Target, a divalent cation tolerance protein from Alcaligenaceae: MTFVFISKVIFMKTDTGNCIVIYSTVPDLLLGKRIAHILVEEKLAACVNLSAPGLSIYLWENVVEGTEEITLTIKTTRESQQACIQKIAQLHPYELPEIIVVPILDGHAPYLYWVQQQTKI

Starting binder, a 123-residue nanobody: QVQLQESGGGLVQAGGSLRLSCAASERPISDYAVGWFRQAPGREREFLAQITRSGNVPYYAESVKDRTTISRDNAKNTVYLEMNNLNADDTGIYFCAAQNGAFRIPERHYKYWGQGTQVTVSS

A model of the two together, with the target as the first chain:
Amino acid sequence: MTFVFISKVIFMKTDTGNCIVIYSTVPDLLLGKRIAHILVEEKLAACVNLSAPGLSIYLWENVVEGTEEITLTIKTTRESQQACIQKIAQLHPYELPEIIVVPILDGHAPYLYWVQQQTKI
Amino acid sequence: QVQLQESGGGLVQAGGSLRLSCAASERPISDYAVGWFRQAPGREREFLAQITRSGNVPYYAESVKDRTTISRDNAKNTVYLEMNNLNADDTGIYFCAAQNGAFRIPERHYKYWGQGTQVTVSS
């Protein structure tokens, strides 16, 4: 009874385990577009989504302040992770840019497979 | 700490170019991210450009990016601003300013300021 279900579970798990989201923020839309274009063109990311302007709130010299920023939501793979992080940092105008990695625990398998295929090379 | 002095301002003809220098003393300019700002009479000071300590990719305000270059020469302890195709709207006082690493770019993050140099564009 259990042997048949084990085989089906193993087959399903081969497609999805290495996809990640990288988040970053940038001070303006045109810079965000440039970074996104470079990441996709160099196959470091499959897709980059750019947000509308939002507000980042932080402490600076004991004063809470805010500035408008654009969020980049970057879909890629663990294999491309370090190269993607390095490219973003190279292009970023901040010396302490937000660049954080979140694993994709699960998702629409054809989409995750597409992410894997777009970041191969 | 670091002291900054701008130079290279003055009277410039419309359509001409300027090259401003931001010379540092008391500390090496290589320890700082450096920005250029300008203030026209009666207006708020506006950001023009920033260069990081490493000098990788300079960052420019959209309004001037197509005619502006920021650069650093750490051996001369100096950061430069070049701007071409000047017009009357470029008249104002130009300031350089420094921060310890570019956390973000808002003006209040720049702790050390030069006294400014006047640029006047005439026709």

Residues are numbered sequentially along each chain, without an antibody numbering scheme. All structures here are models, so every outcome and effect on binding is a prediction rather than a measurement.

The site combines loops and strands. The binder's CDR2 lies against the target's loop residues P27, D28, P93 and E95 and the helical L91. Its CDR3 reaches the target's Y94 and L96 and a strand surface bearing Y58, W60, E65 and E69. Each mutant is built from, and compared with, the best design so far, called the reference, which is initially the starting binder.

## Mutant 1: Y59N

The CDR2 substitution Y59N is inferior to the reference by the score. The original tyrosine rests against the target's P27, D28, L31 and P93 and hydrogen bonds to D28. The mutant cannot be placed reliably, so its contacts are unknown. Asparagine can form hydrogen bonds but is probably too short to cover the two prolines and reach the aspartate.

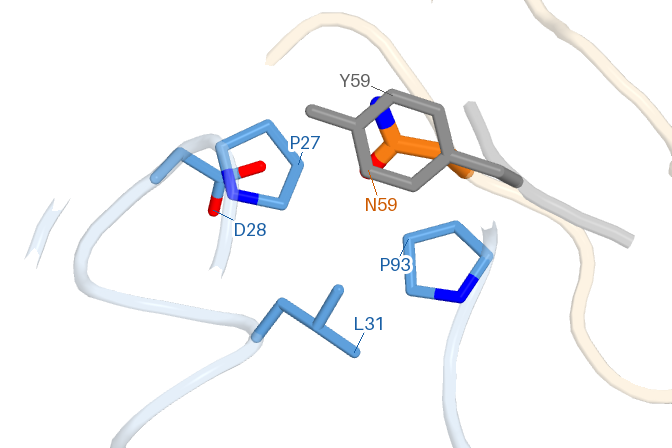
Y59N beside target P27, D28, L31 and P93, with the old side chain in gray, the new one in orange and target residues in blue. These views use one predicted model apiece and draw its polar contacts as dashes; a bond that most other predictions lack is treated as absent in the text.

## Mutant 2: F103Y and R104L

Combining F103Y and R104L in CDR3 gives an inferior score. In the reference, F103 sits against the target's Y58, W60 and L96, while R104 lies along Y58 and Y94 and forms a salt bridge with E69. Tyrosine adds a hydroxyl and leucine removes a charge, but the mutant's pose is uncertain and the two effects cannot be separated here.

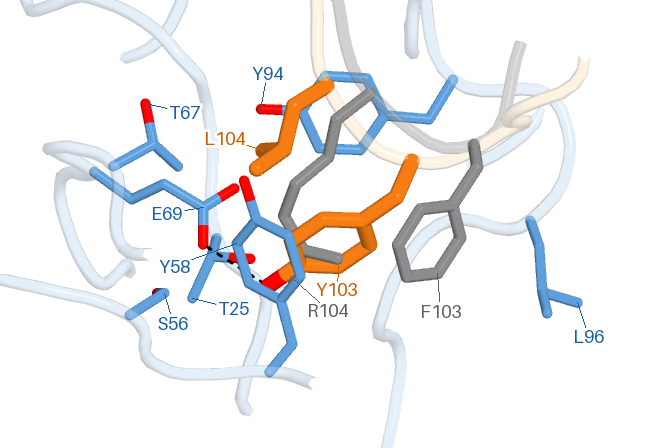
F103Y and R104L with target T25, S56, Y58, T67, E69, Y94 and L96.

## Mutant 3: Y59K and R104N

With Y59K and R104N, the binder is far inferior by the score. No dependable pose emerges. Lysine might in principle pair with the target's D28, but it offers the prolines no ring, and asparagine cannot make a salt bridge to the target's E69. Either loss could contribute.

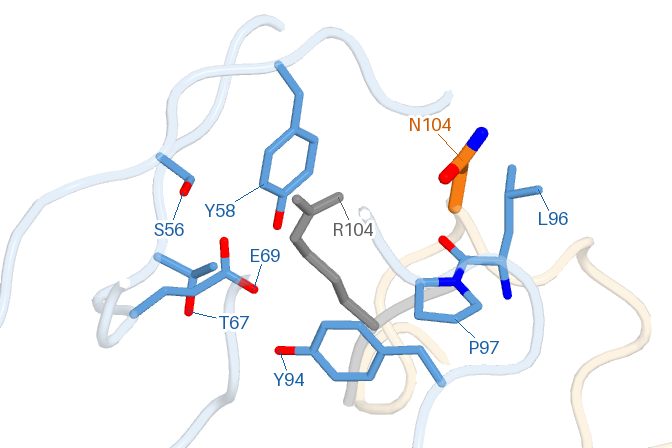
R104N, laid onto the reference pose, with target S56, Y58, T67, E69, Y94, L96 and P97.

## Mutant 4: R104D

R104D alone is far inferior by the score. It puts a short, negative side chain where arginine paired with the target's E69 and lay against Y58 and Y94. Charge repulsion and lost packing are plausible causes, although the model gives no reliable arrangement in which to check them.

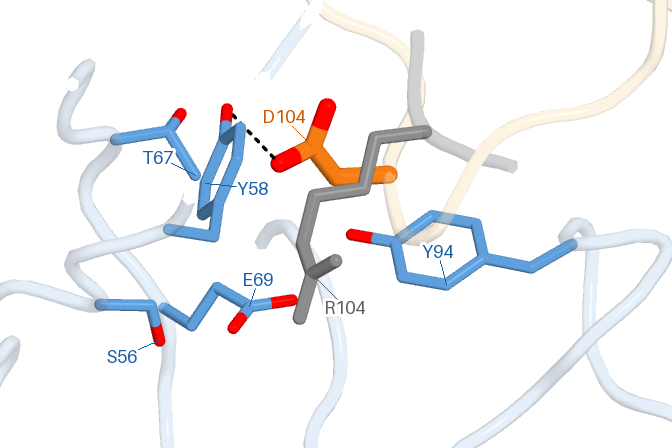
R104D with target S56, Y58, T67, E69 and Y94.

## Mutant 5: R104L

By the score, R104L on its own is also far inferior. Its placement is again unresolved. Leucine is hydrophobic and would not repel the target's E69, which suggests that binder position 104 needs arginine's length, positive charge or both. The milder decline of mutant 2 hints that F103Y partly compensates, but no contacts are available to explain this.

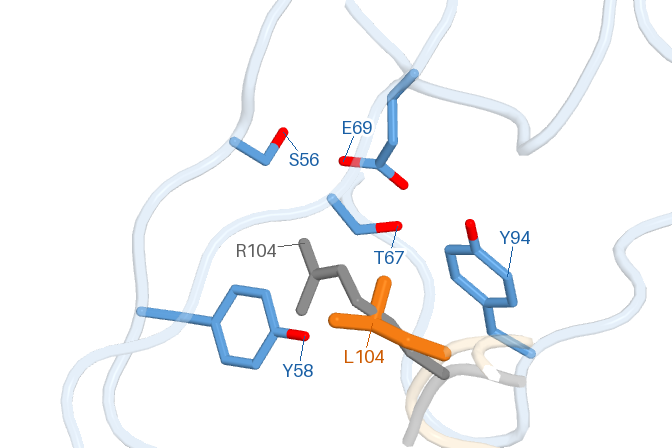
R104L with target S56, Y58, T67, E69 and Y94.

## Mutant 6: T52N and R53S

The CDR2 pair T52N and R53S is superior by the score and becomes the reference. N52 keeps threonine's contact with the target's E95 and adds a hydrogen bond to the backbone of P93. S53 trades arginine's salt bridge to E95 for a hydrogen bond, while retaining the bond from its own backbone. The neighboring binder residue S54 now bonds to E95 through both backbone and side chain.

In CDR3, R104 gains contact with the target's T67, A102 loses one of its bonds to E95, and I105 leaves P27. Several short hydrogen bonds may hold the target's glutamate better than one flexible arginine does, though neither substitution can be credited alone.

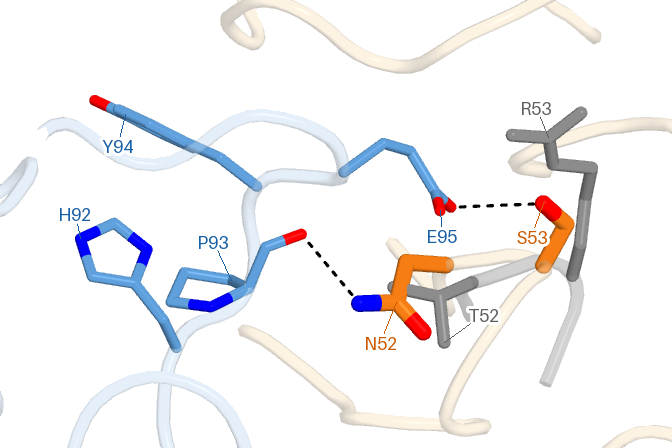
T52N and R53S with target H92, P93, Y94 and E95.

## Mutant 7: Q50Y and H109W

Q50Y in CDR2, together with H109W in CDR3, scores as far inferior. In the reference, Q50 only grazes the target's P93, whereas H109 nestles against Y58 and W60 and hydrogen bonds to E65. Both replacements are larger and may crowd the interface, but without a trustworthy pose the cause remains open.

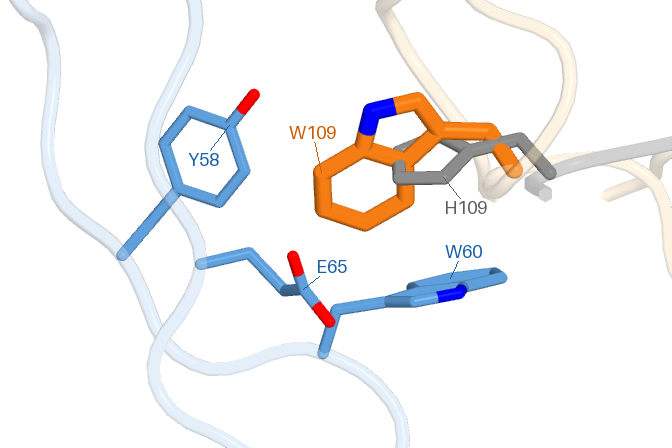
H109W with target Y58, W60 and E65.

## Mutant 8: G55Y and P106T

A superior score follows from G55Y in CDR2 and P106T in CDR3, and both are carried forward. Glycine makes no lasting contact, while the new tyrosine lies on the target's helix at A89 and Q90. T106, like the proline before it, only brushes the target's Y58 and T67, and now E65 as well. The binder's E62 and R108 lose their packing against target L30 and E65, respectively. The added helix contact is the more visible explanation, although replacing proline may also alter the shape of CDR3.

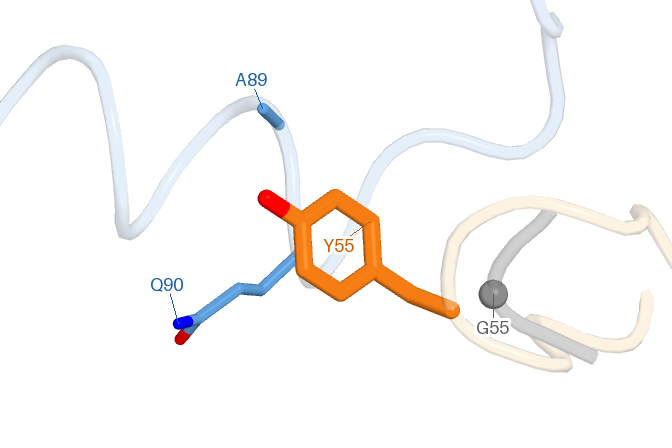
G55Y with target A89 and Q90.

## Mutant 9: A33R and Y59F

The mutant carrying A33R in CDR1 and Y59F is far inferior by the score. R33 gains no salt bridge and, like alanine, hardly meets the target's E95. F59 still touches the target's P27, D28 and P93, but loses L31 and, lacking a hydroxyl, the hydrogen bond to D28. The backbone bond between binder A102 and target E95 also disappears, while R108 regains packing on E65. The missing hydroxyl may matter, but so may the bulk of the arginine.

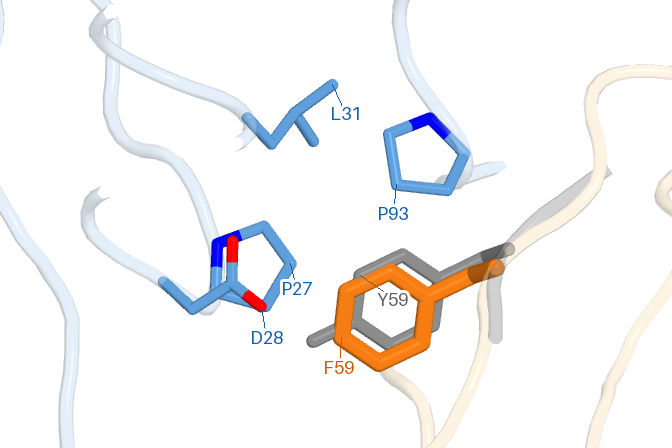
Y59F with target P27, D28, L31 and P93.

## Mutant 10: H109F

H109F proves inferior by the score. Phenylalanine preserves the packing against the target's Y58 and W60 but cannot hydrogen bond to E65. The binder's R108 settles against E65, apparently without making up the difference. Histidine's polar ring nitrogen thus seems to supply something that a purely hydrophobic ring lacks.

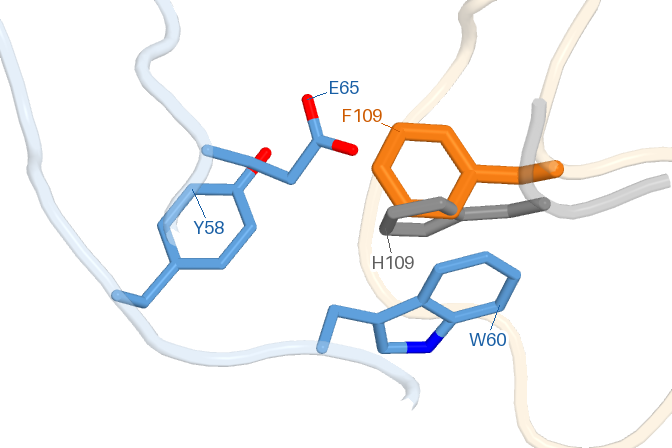
H109F with target Y58, W60 and E65.

## Mutant 11: F103H

By the score, F103H is superior, and it joins the reference. Phenylalanine at this stage touches the target's Y58 and L96, whereas histidine contacts W60 as well. Its binder neighbors also gain: A102 meets the target's W60 and makes a backbone-to-backbone hydrogen bond with L96, and R104 bonds to S56. In CDR2, N52 loses its packing on the target's E95 and S54 its side-chain bond to it. H103 itself shows no hydrogen bond, so the benefit may come from a smaller ring letting CDR3 seat more closely.

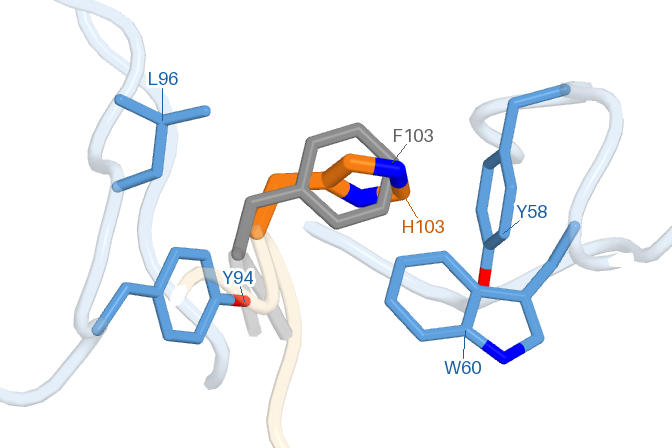
F103H with target Y58, W60, Y94 and L96.

## Mutant 12: G101E

Introducing G101E into CDR3 yields an inferior score. Glycine lightly touches the target's E95 and L96, while glutamate only skims W60. The binder's A102 loses its backbone bonds to both E95 and L96, and H103 parts from Y58. A side chain here probably disturbs the close approach of the two backbones, and a negative charge near E95 may add to the cost.

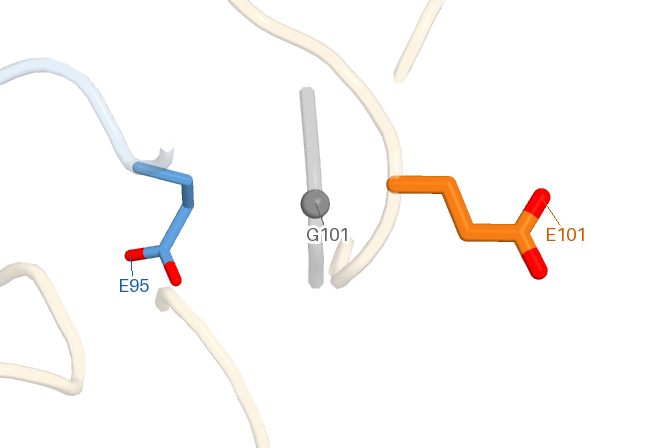
G101E with target E95.

## Mutant 13: Y55Q

Y55Q is far inferior to the reference by the score. In the current reference, the tyrosine covers the target's A89 and Q90 and also hydrogen bonds to Q86. Glutamine keeps only the Q90 contact. Although binder N52 gains a bond to the target's P93 backbone, A102 loses both backbone bonds and H103 loses Y58. The ring and its hydroxyl appear to brace the binder against the helix, with effects reaching CDR3.

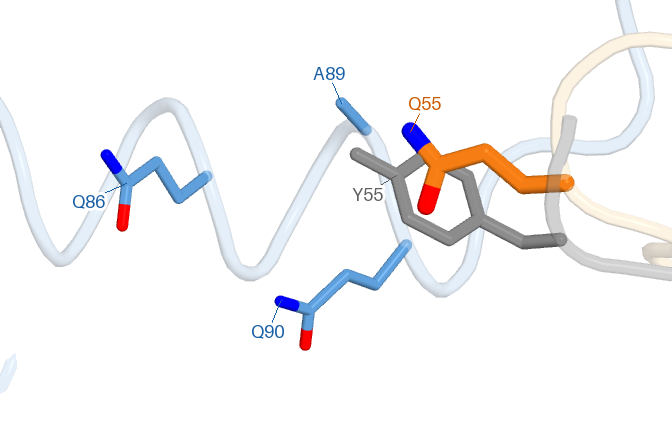
Y55Q with target Q86, A89 and Q90.

## Mutant 14: H109N

The score places H109N as far inferior. Asparagine touches and hydrogen bonds to the target's W60 but gives up Y58 and E65. The shifts seen in mutant 13 recur, with N52 gaining its bond and A102 and H103 losing the same contacts. Since phenylalanine also falls short, binder position 109 seems to need both a ring and a polar group that reaches E65.

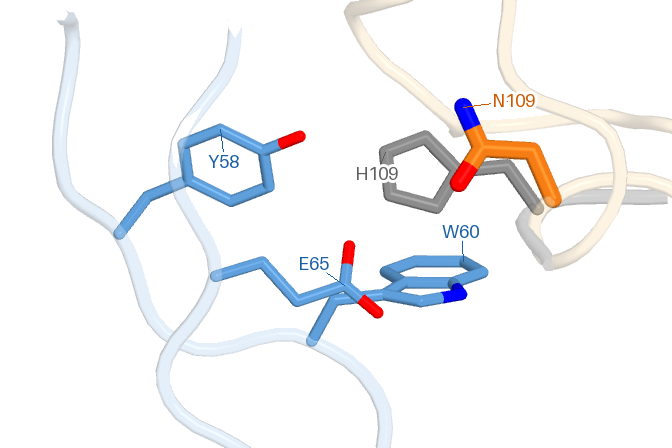
H109N with target Y58, W60 and E65.

## Mutant 15: S53R and H103R

Restoring arginine with S53R, alongside H103R, is inferior by the score. R53 recovers the salt bridge to the target's E95, and binder S54 gains bonds to the same residue. R103, however, touches only the target's L96, abandoning Y58 and W60. The binder's A102 loses W60 and its backbone bond to L96, and A33 loses its packing on E95. The extra polar contacts apparently do not offset these losses.

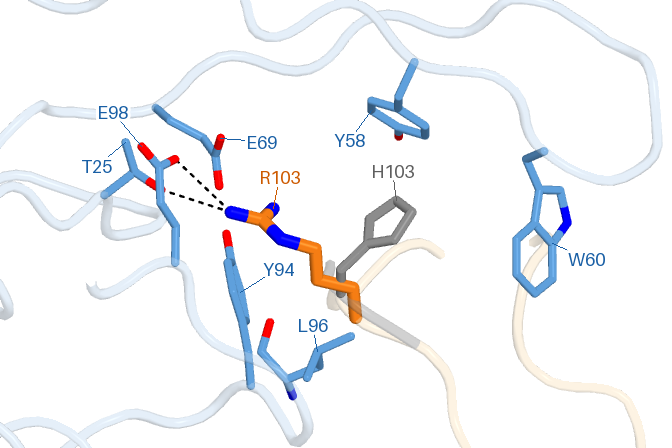
H103R with target T25, Y58, W60, E69, Y94, L96 and E98.

## Mutant 16: V57T and H103R

V57T in CDR2, paired with H103R, likewise scores as inferior. Valine lies against the target's L91, H92 and P93, whereas threonine keeps only L91 and bonds to the Q90 backbone. R103 touches the target's L96 and bonds to its backbone but again misses Y58 and W60. Binder E62 regains target L30, while A102 loses both backbone bonds and R104 its bond to S56. Both H103R mutants suggest that a compact ring fits better, though neither tests the substitution alone.

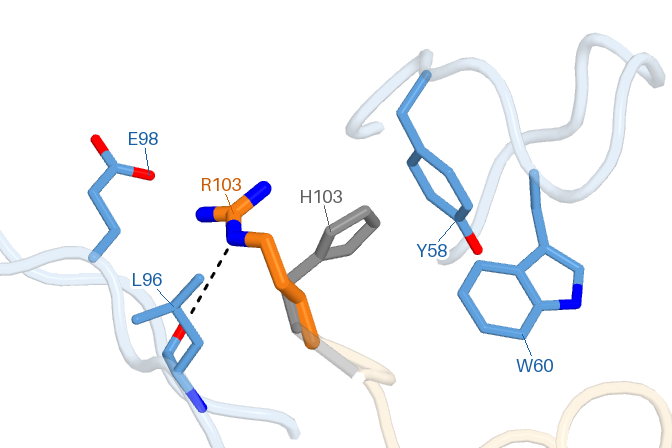
H103R with target Y58, W60, L96 and E98.

## The final design

Mutant 11, carrying T52N, R53S, G55Y, F103H and P106T, is the best overall. It is far superior to the starting binder by the score, and its interface is modeled with confidence.

Final sequence: QVQLQESGGGLVQAGGSLRLSCAASERPISDYAVGWFRQAPGREREFLAQINSSYNVPYYAESVKDRTTISRDNAKNTVYLEMNNLNADDTGIYFCAAQNGAHRITERHYKYWGQGTQVTVSS

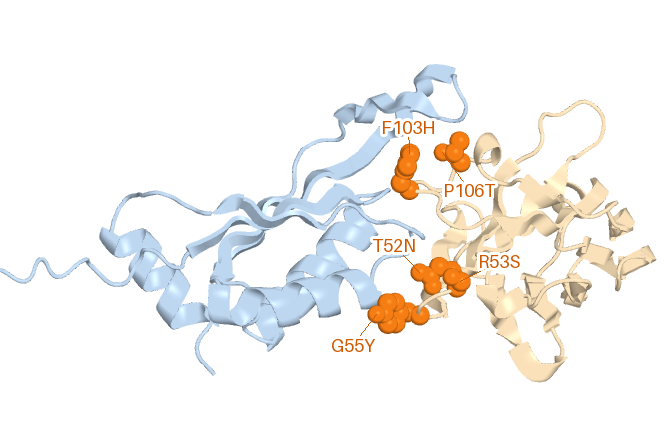
The final complex, with the target in pale blue, the binder in pale orange and side chains that differ from the start as orange spheres.

## What the target wants

On the strand surface, the predictions favor arginine at binder position 104, spanning the target's Y58 and Y94 to reach E69. They favor histidines at 103 and 109 against Y58 and W60, the latter also bonding to E65. Glycine at 101 appears to let the binder's A102 pair with the backbone of target E95 and L96.

In CDR2, they favor tyrosine at 55 against the target's helix and tyrosine at 59 across P27, P93 and D28. The small polar pair N52 and S53 suits the target's H92 to E95 loop, with valine at 57 providing nearby packing.

The predictions argue against shortening or neutralizing R104, removing either tyrosine ring, placing glutamate at 101, or keeping only the ring or only the polarity of H109. Added bulk at 33, 50 and 109, and arginine at 103, also look unfavorable, although that evidence comes only from paired substitutions.